Target, a TetR/AcrR family transcriptional regulator from Maricaulis: MTGLRDRKKQALRQAIYDAGLQLFERDGYDAVSVAMITRELKIAKGTFFNHFPNKADILAEWYETTMMASLAAALPGGLSPIERLVERIHSGGAEAAKAPELWRAKNAEATRTASIQDAEYRVDTAFRACLLDEIQSAMQDRVWRSDVAPDALADLVAALATGTWREVMIANRVADARSLLNARLATLQQLCRIVSEPPKR

Starting binder: MSLKEKLQKLLETGKDKEEDKKIIKKIARELKGVPKNFKEVMLDWVDNSDDIRQLRIAIKVLLFILEKEEKK

Predicted complex (target, then binder):
Amino acid sequence: MTGLRDRKKQALRQAIYDAGLQLFERDGYDAVSVAMITRELKIAKGTFFNHFPNKADILAEWYETTMMASLAAALPGGLSPIERLVERIHSGGAEAAKAPELWRAKNAEATRTASIQDAEYRVDTAFRACLLDEIQSAMQDRVWRSDVAPDALADLVAALATGTWREVMIANRVADARSLLNARLATLQQLCRIVSEPPKR
Amino acid sequence: MSLKEKLQKLLETGKDKEEDKKIIKKIARELKGVPKNFKEVMLDWVDNSDDIRQLRIAIKVLLFILEKEEKK
């Protein structure tokens, strides 16, 4: 009895979330109201607000869930440090590129919407942590050596990644992202005097 | 009950933030293959969350990680 009611409530929340995202992609985020979402599902507005305080919370949840999940993915073995960084950066950006209207809406909301700003902060923090993991592992395994501190390198890589993705997304050149990341990270490696050695076997 | 089943049930029925946090953190600590600093960031967020929505997001991320591990 309790379990059935809870499963129905979760299923309804998921339906609201999915319908919201679908309408955002189809009609544009700014054009979609709560009323449009509730009408699509034939539910009351009060039902929507029981699950989401506003429509921006659907967008925030999409962004954070999508980006965090992509950052957690295990990478295949045999990759160089640069290749691992490229894969960490590319995985998240590629997922965002699948929903360009949602990405655009998230960016527009980021200047004024607390739930979006909070989601971005958590994603950026986790992203930097993943980059730091890769850099520290490469240095601990003696595959990379540099006088630049690992956290400073992670900050530089994060800034480079963010700038590269913004550039290719705005220019509609997403296909160029991987090659640009490789080239720019190779330049960073050179400028930071990072000495690379092959992985030990 | 599998870790995935525990997380799914928590997503459906979770109502006690502190007990839910304990369960989420235990599961996150047991995950393998997850980057170390990423895991620590996630655990910190769960600890400091005042918002049930944030806990739902953490659960969804952990479920996604477990599902990827099962695809092998």

Every structure and effect described here is a prediction, with no binding measurements behind it.

## Candidate 1

Per the model, F38M with W45M probably lowers affinity. In the starting binder's third helix, Phe38 packs against target Met68, Leu71, Ala72, Ala126 and Cys130, and Trp45 against target Met68, Arg122 and Ala126. The variant cannot be placed reliably, perhaps because flexible methionines cover this surface less well than rings.

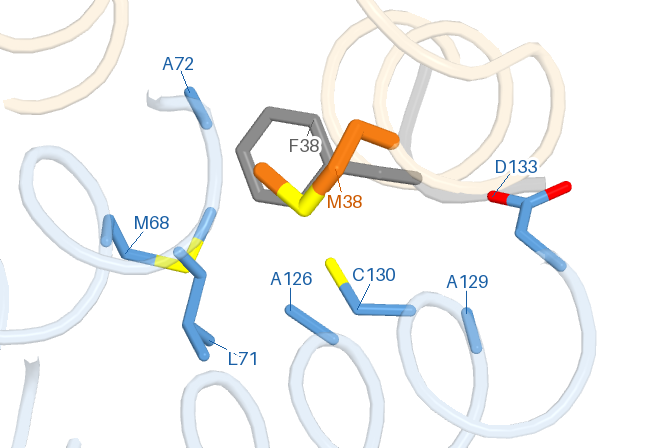
F38M overlaid on the parent's pose near target Met68, Leu71 and Cys130, with the old side chain gray, the new one orange and target residues blue. These views use one predicted model apiece and draw its polar contacts as dashes; the description keeps to bonds found in a majority of the models.

## Candidate 2

Applied to this binder, R53V with F64L is predicted to be detrimental. In helix 4, Arg53 forms a salt bridge with target Asp57, and Phe64 rests on target Ala69. The mutations remove a charge and a ring, and either loss could explain why no dependable pose emerges.

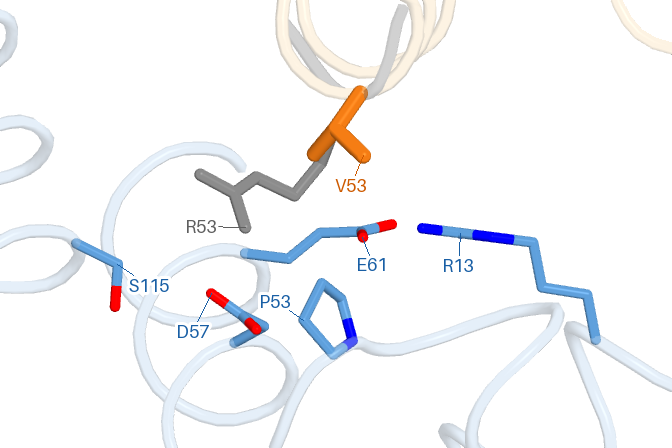
R53V overlaid on the parent's pose near target Pro53 and Asp57.

## Candidate 3

According to the prediction, the F38Y, V41R variant binds worse than the parent sequence. Its placement is uncertain. Binder Val41 normally sits against target Thr125 and Ala126, where a long, charged arginine may fit poorly, while Tyr38 would bring a hydroxyl into a largely nonpolar patch.

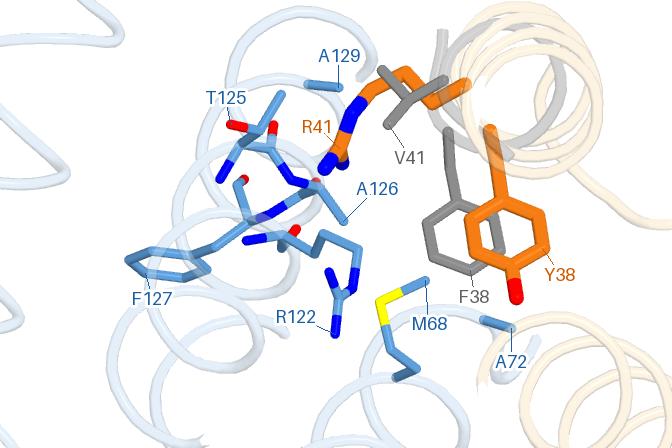
F38Y and V41R overlaid on the parent's pose near target Met68, Thr125 and Ala126.

## Candidate 4

For R56I with V61I, predicted binding is much higher. Binder Arg56 hydrogen-bonds to target Gln10 but lies close to the like-charged target Arg13. Ile56 keeps the packing on Arg13, presumably without the repulsion. Also in helix 4, Ile61 retains valine's contact with target Met68 and reaches target Thr65. Either could drive the gain, and both enter the parent sequence.

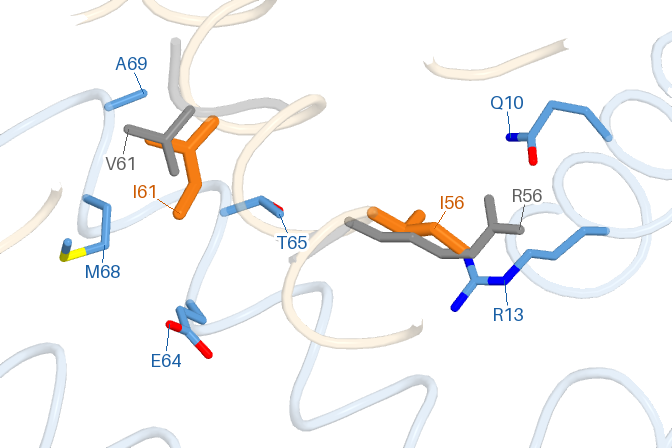
R56I and V61I beside target Gln10, Arg13, Thr65 and Met68.

## Candidate 5

Per the model, L11K with E12A probably lowers affinity sharply. In the binder's first helix, Leu11 packs on target Gln10 and Glu12 pairs with target Arg7. The variant has no trustworthy pose. Adding a positive charge and removing a negative one likely suits this arginine-rich end of the target poorly.

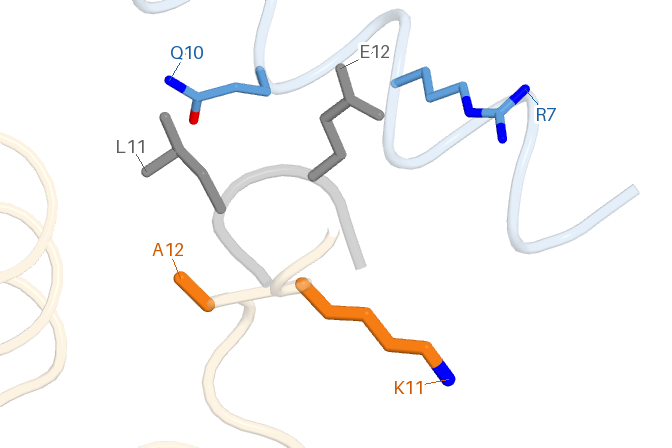
L11K and E12A overlaid on the parent's pose near target Arg7 and Gln10.

## Candidate 6

Applied to this binder, T13E with N37G is predicted to be strongly beneficial. Loop residue Thr13 only grazes target Asp6, whereas Glu13 forms a salt bridge with target Arg7. Gly37 gives up asparagine's hydrogen bond to the backbone of target Ala129, but may let helix 3 settle more comfortably, since binder Met42 now reaches target Met68. Both mutations are carried forward.

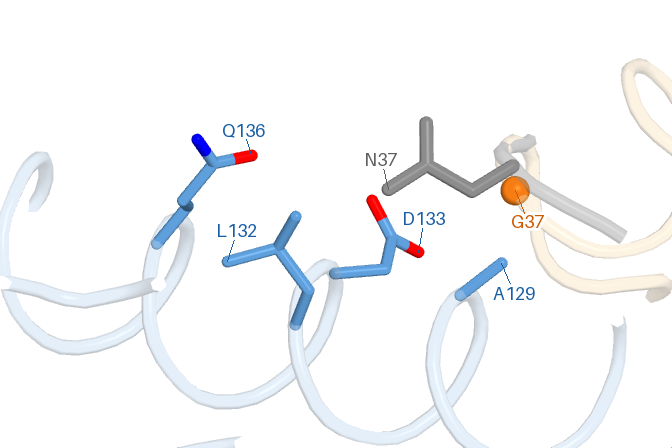
N37G beside target Ala129 and Asp133.

## Candidate 7

According to the prediction, the L11I, G37S variant binds far worse than the parent sequence. Ile11 touches target Gln10 as leucine does, and Ser37 adds packing on target Ala129 and hydrogen bonding to target Asp133. Elsewhere, binder Glu13 loses target Arg7 and binder Phe64 loses target Thr65, suggesting a shift that outweighs the local gains.

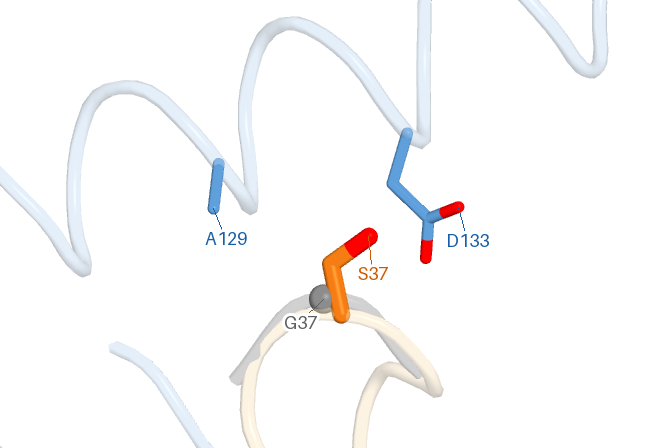
G37S beside target Ala129 and Asp133.

## Candidate 8

For V41L with F64V, predicted binding is much lower. Leu41 keeps valine's contacts with target Thr125 and Ala126. Binder Phe64 spans target Thr65, Thr66 and Ala69, but Val64 reaches only Ala69. That reduced coverage is the likelier cause, though leucine's extra bulk may contribute.

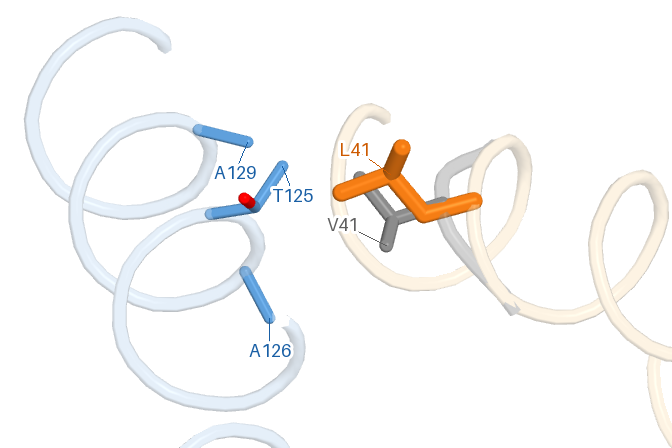
V41L beside target Thr125 and Ala126.

## Candidate 9

Per the model, F38L with E69R probably lowers affinity. Leu38 still packs on target Met68, Leu71 and Ala72 but misses Cys130, and the binder's Val34–Pro35 loop loses contact with target Ala72 and Arg88. Arg69, replacing a glutamate with no stable contact, merely brushes Ala72. Leucine may underfill the ring's space.

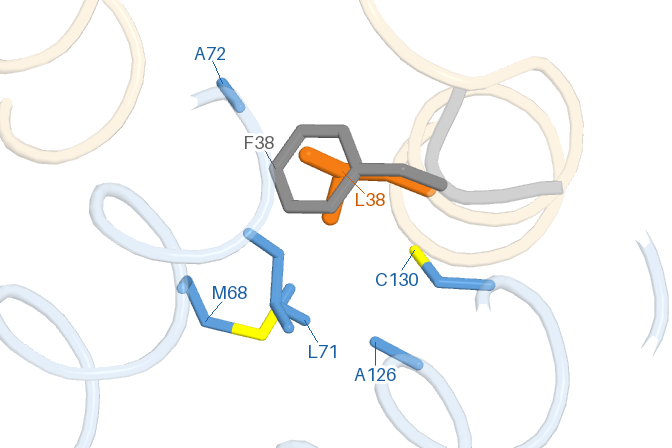
F38L beside target Met68, Leu71, Ala72 and Cys130.

## Candidate 10

Applied to this binder, L11F with I65L is predicted to be strongly detrimental. Phe11 keeps target Gln10 and adds a backbone hydrogen bond to target Arg5, while Leu65 adds target Ala73 to Ala69 and Ala72. However, binder Phe38 loses target Leu71 and binder Met42 loses target Met68, so the new shapes may disturb the central packing.

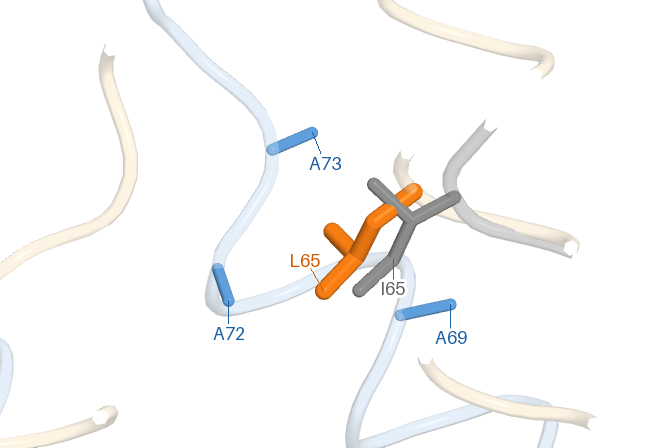
I65L beside target Ala69, Ala72 and Ala73.

## Candidate 11

According to the prediction, the G33W, G37E variant binds far worse than the parent sequence. The binder's glycines lie lightly against the target, Gly33 near Ala72 to Ala74 and Gly37 near Ala129 and Asp133. The variant adopts another pose, with Trp33 on target Pro199 and Glu37 at target Gln190 and Ile194. Crowding, or repulsion between Glu37 and Asp133, could disfavor the original site.

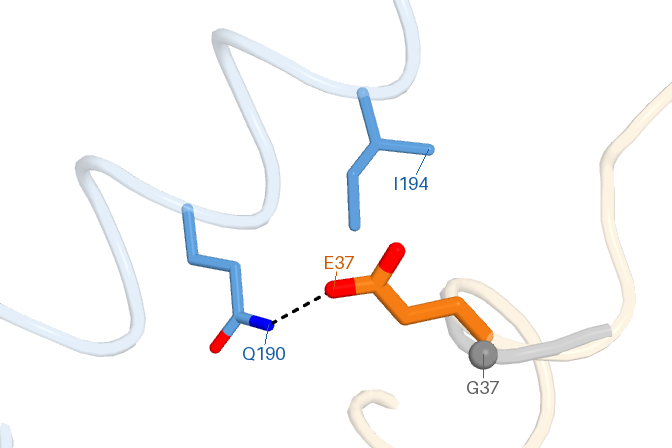
G37E near target Gln190 and Ile194, with the parent binder overlaid on the new pose.

## Candidate 12

For D44K with I52E, predicted binding is higher. Neither residue at binder position 44 holds a steady target contact, nor does Ile52. Glu52, in helix 4, packs on target Leu4 and Arg5 and forms a salt bridge with Arg5. Binder residues 10 to 12 also gain backbone hydrogen bonds to target Arg5 and Arg7. Securing this target loop plausibly helps, though an indirect role for Lys44 remains possible. Both mutations join the parent sequence.

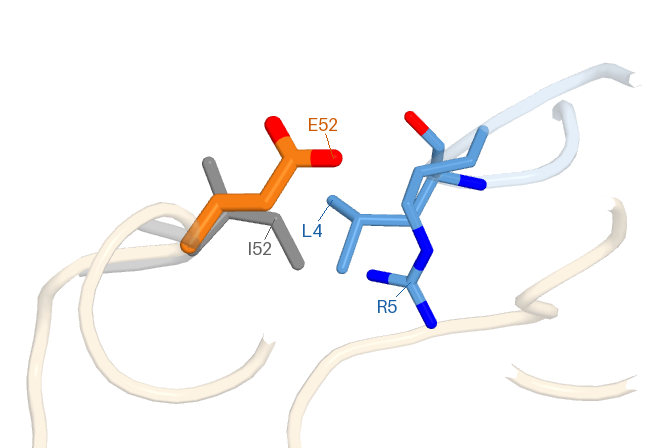
I52E beside target Leu4 and Arg5.

## Candidate 13

Per the model, P35Q with F38M probably lowers affinity substantially. Gln35 hydrogen-bonds to target Cys130 and Asp133 but loses proline's packing on target Ala72, and Met38 misses target Leu71. The backbone hydrogen bonds from binder Lys36 and Gly37 to Asp133 also disappear. Proline's rigidity may help position the start of helix 3.

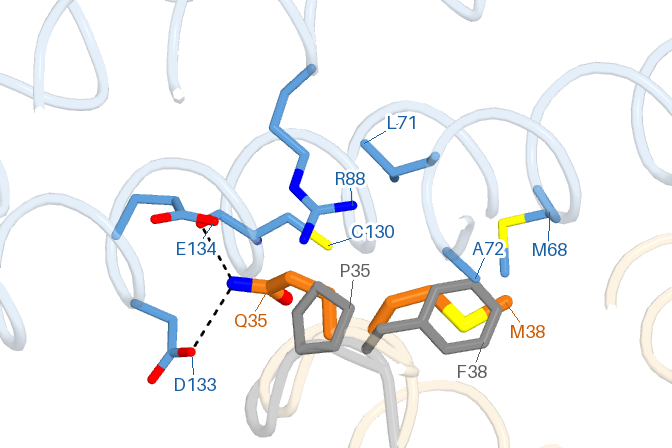
P35Q and F38M beside target Leu71, Ala72, Cys130 and Asp133.

## Candidate 14

Applied to this binder, D16T with I56A is predicted to be strongly detrimental. Loop residue Asp16 only skims target Met1 and Leu4, whereas Ile56 packs on target Arg5 and Arg13. Neither replacement keeps a steady contact, and binder residues 10 to 12 lose their backbone bonds to the target loop. Alanine is probably too short to support Arg5.

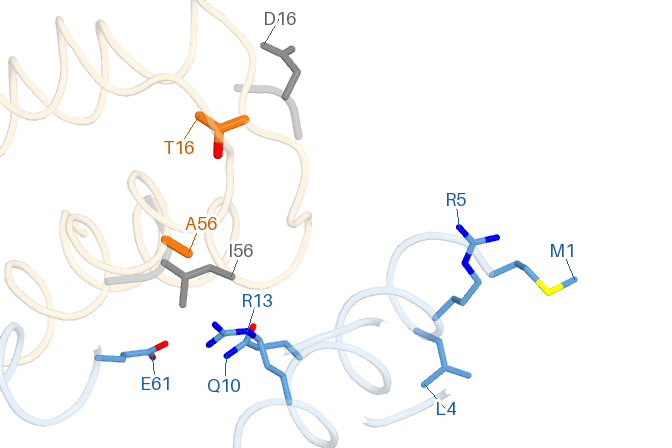
D16T and I56A near target Met1, Leu4, Arg5 and Arg13.

## Candidate 15

According to the prediction, the F38T, Q54W variant binds far worse than the parent sequence. Where binder Gln54 scarcely reaches target Arg122, Trp54 packs against it and hydrogen-bonds to target Glu64. Thr38, though, only grazes the patch around target Met68 and Leu71, a loss that likely dominates.

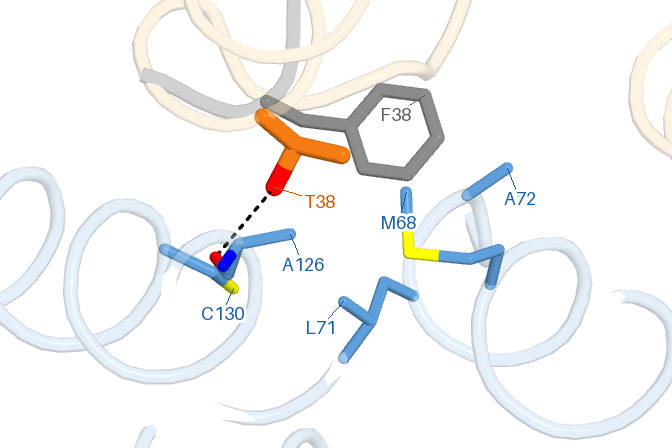
F38T beside target Met68, Leu71, Ala72 and Cys130.

## Candidate 16

For L10A with E52N, predicted binding is about steady. Ala10 preserves the hydrogen bond to target Arg5, which uses the binder's backbone. Asn52 keeps the packing on target Leu4 and Arg5 and replaces the salt bridge with a hydrogen bond, suggesting that a neutral polar group can serve here. The parent sequence stays unchanged.

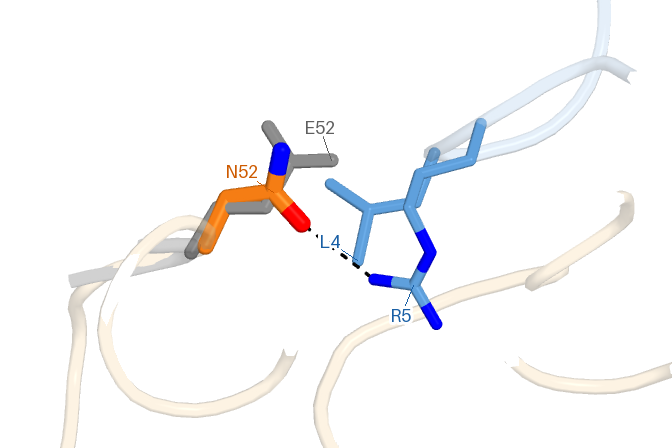
E52N beside target Leu4 and Arg5.

## Candidate 17

Per the model, R53K with I56K probably lowers affinity. Lys53 retains little of arginine's packing on target Pro53. Lys56 leaves target Arg5 and Arg13 and just reaches target Gln10, while the backbone bonds from binder Leu10, Leu11 and Gly14 to Arg5 vanish. A positive charge again seems ill suited to position 56.

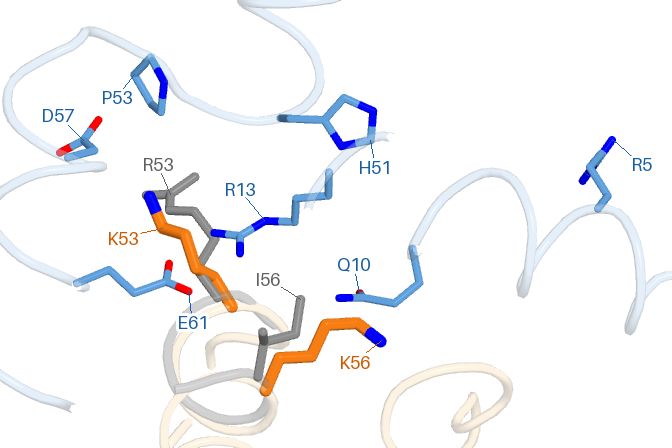
R53K and I56K near target Arg5, Gln10, Arg13 and Pro53.

## The resulting design

The best design is candidate 12, which carries T13E, N37G, D44K, I52E, R56I and V61I and is predicted to bind far better than the starting binder, with a confidently modelled interface.

Final sequence: MSLKEKLQKLLEEGKDKEEDKKIIKKIARELKGVPKGFKEVMLKWVDNSDDERQLIIAIKILLFILEKEEKK

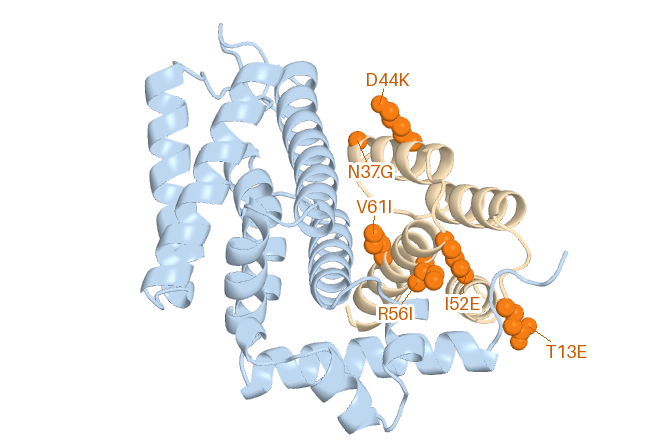
The whole final complex, with the target pale blue, the binder pale orange and side chains that differ from the start as orange spheres.

## What the predictions favor

Mutations come in pairs throughout, so preferences at single positions are inferences. The predictions favor a hydrophobic center, with binder Phe38 against target Met68, Leu71, Ala72 and Cys130. Every candidate replacing it with methionine, tyrosine, leucine or threonine fares worse. Around it, they favor compact Val41, aromatic Trp45 and Phe64, and isoleucines at 61 and 65. Pro35 and Gly37 suit the start of helix 3, whose backbone hydrogen-bonds to target Asp133.

At the target's basic N-terminal end, the predictions favor binder glutamates at 12 and 13 for target Arg7, glutamate or asparagine at 52 for target Arg5, and nonpolar Leu11 and Ile56. They disfavor positive charge at binder positions 11 and 56, shrinking 38, 56 or 64, and adding a side chain at 37. New local contacts are a poor guide when they come at the expense of the central packing or the backbone hydrogen bonds.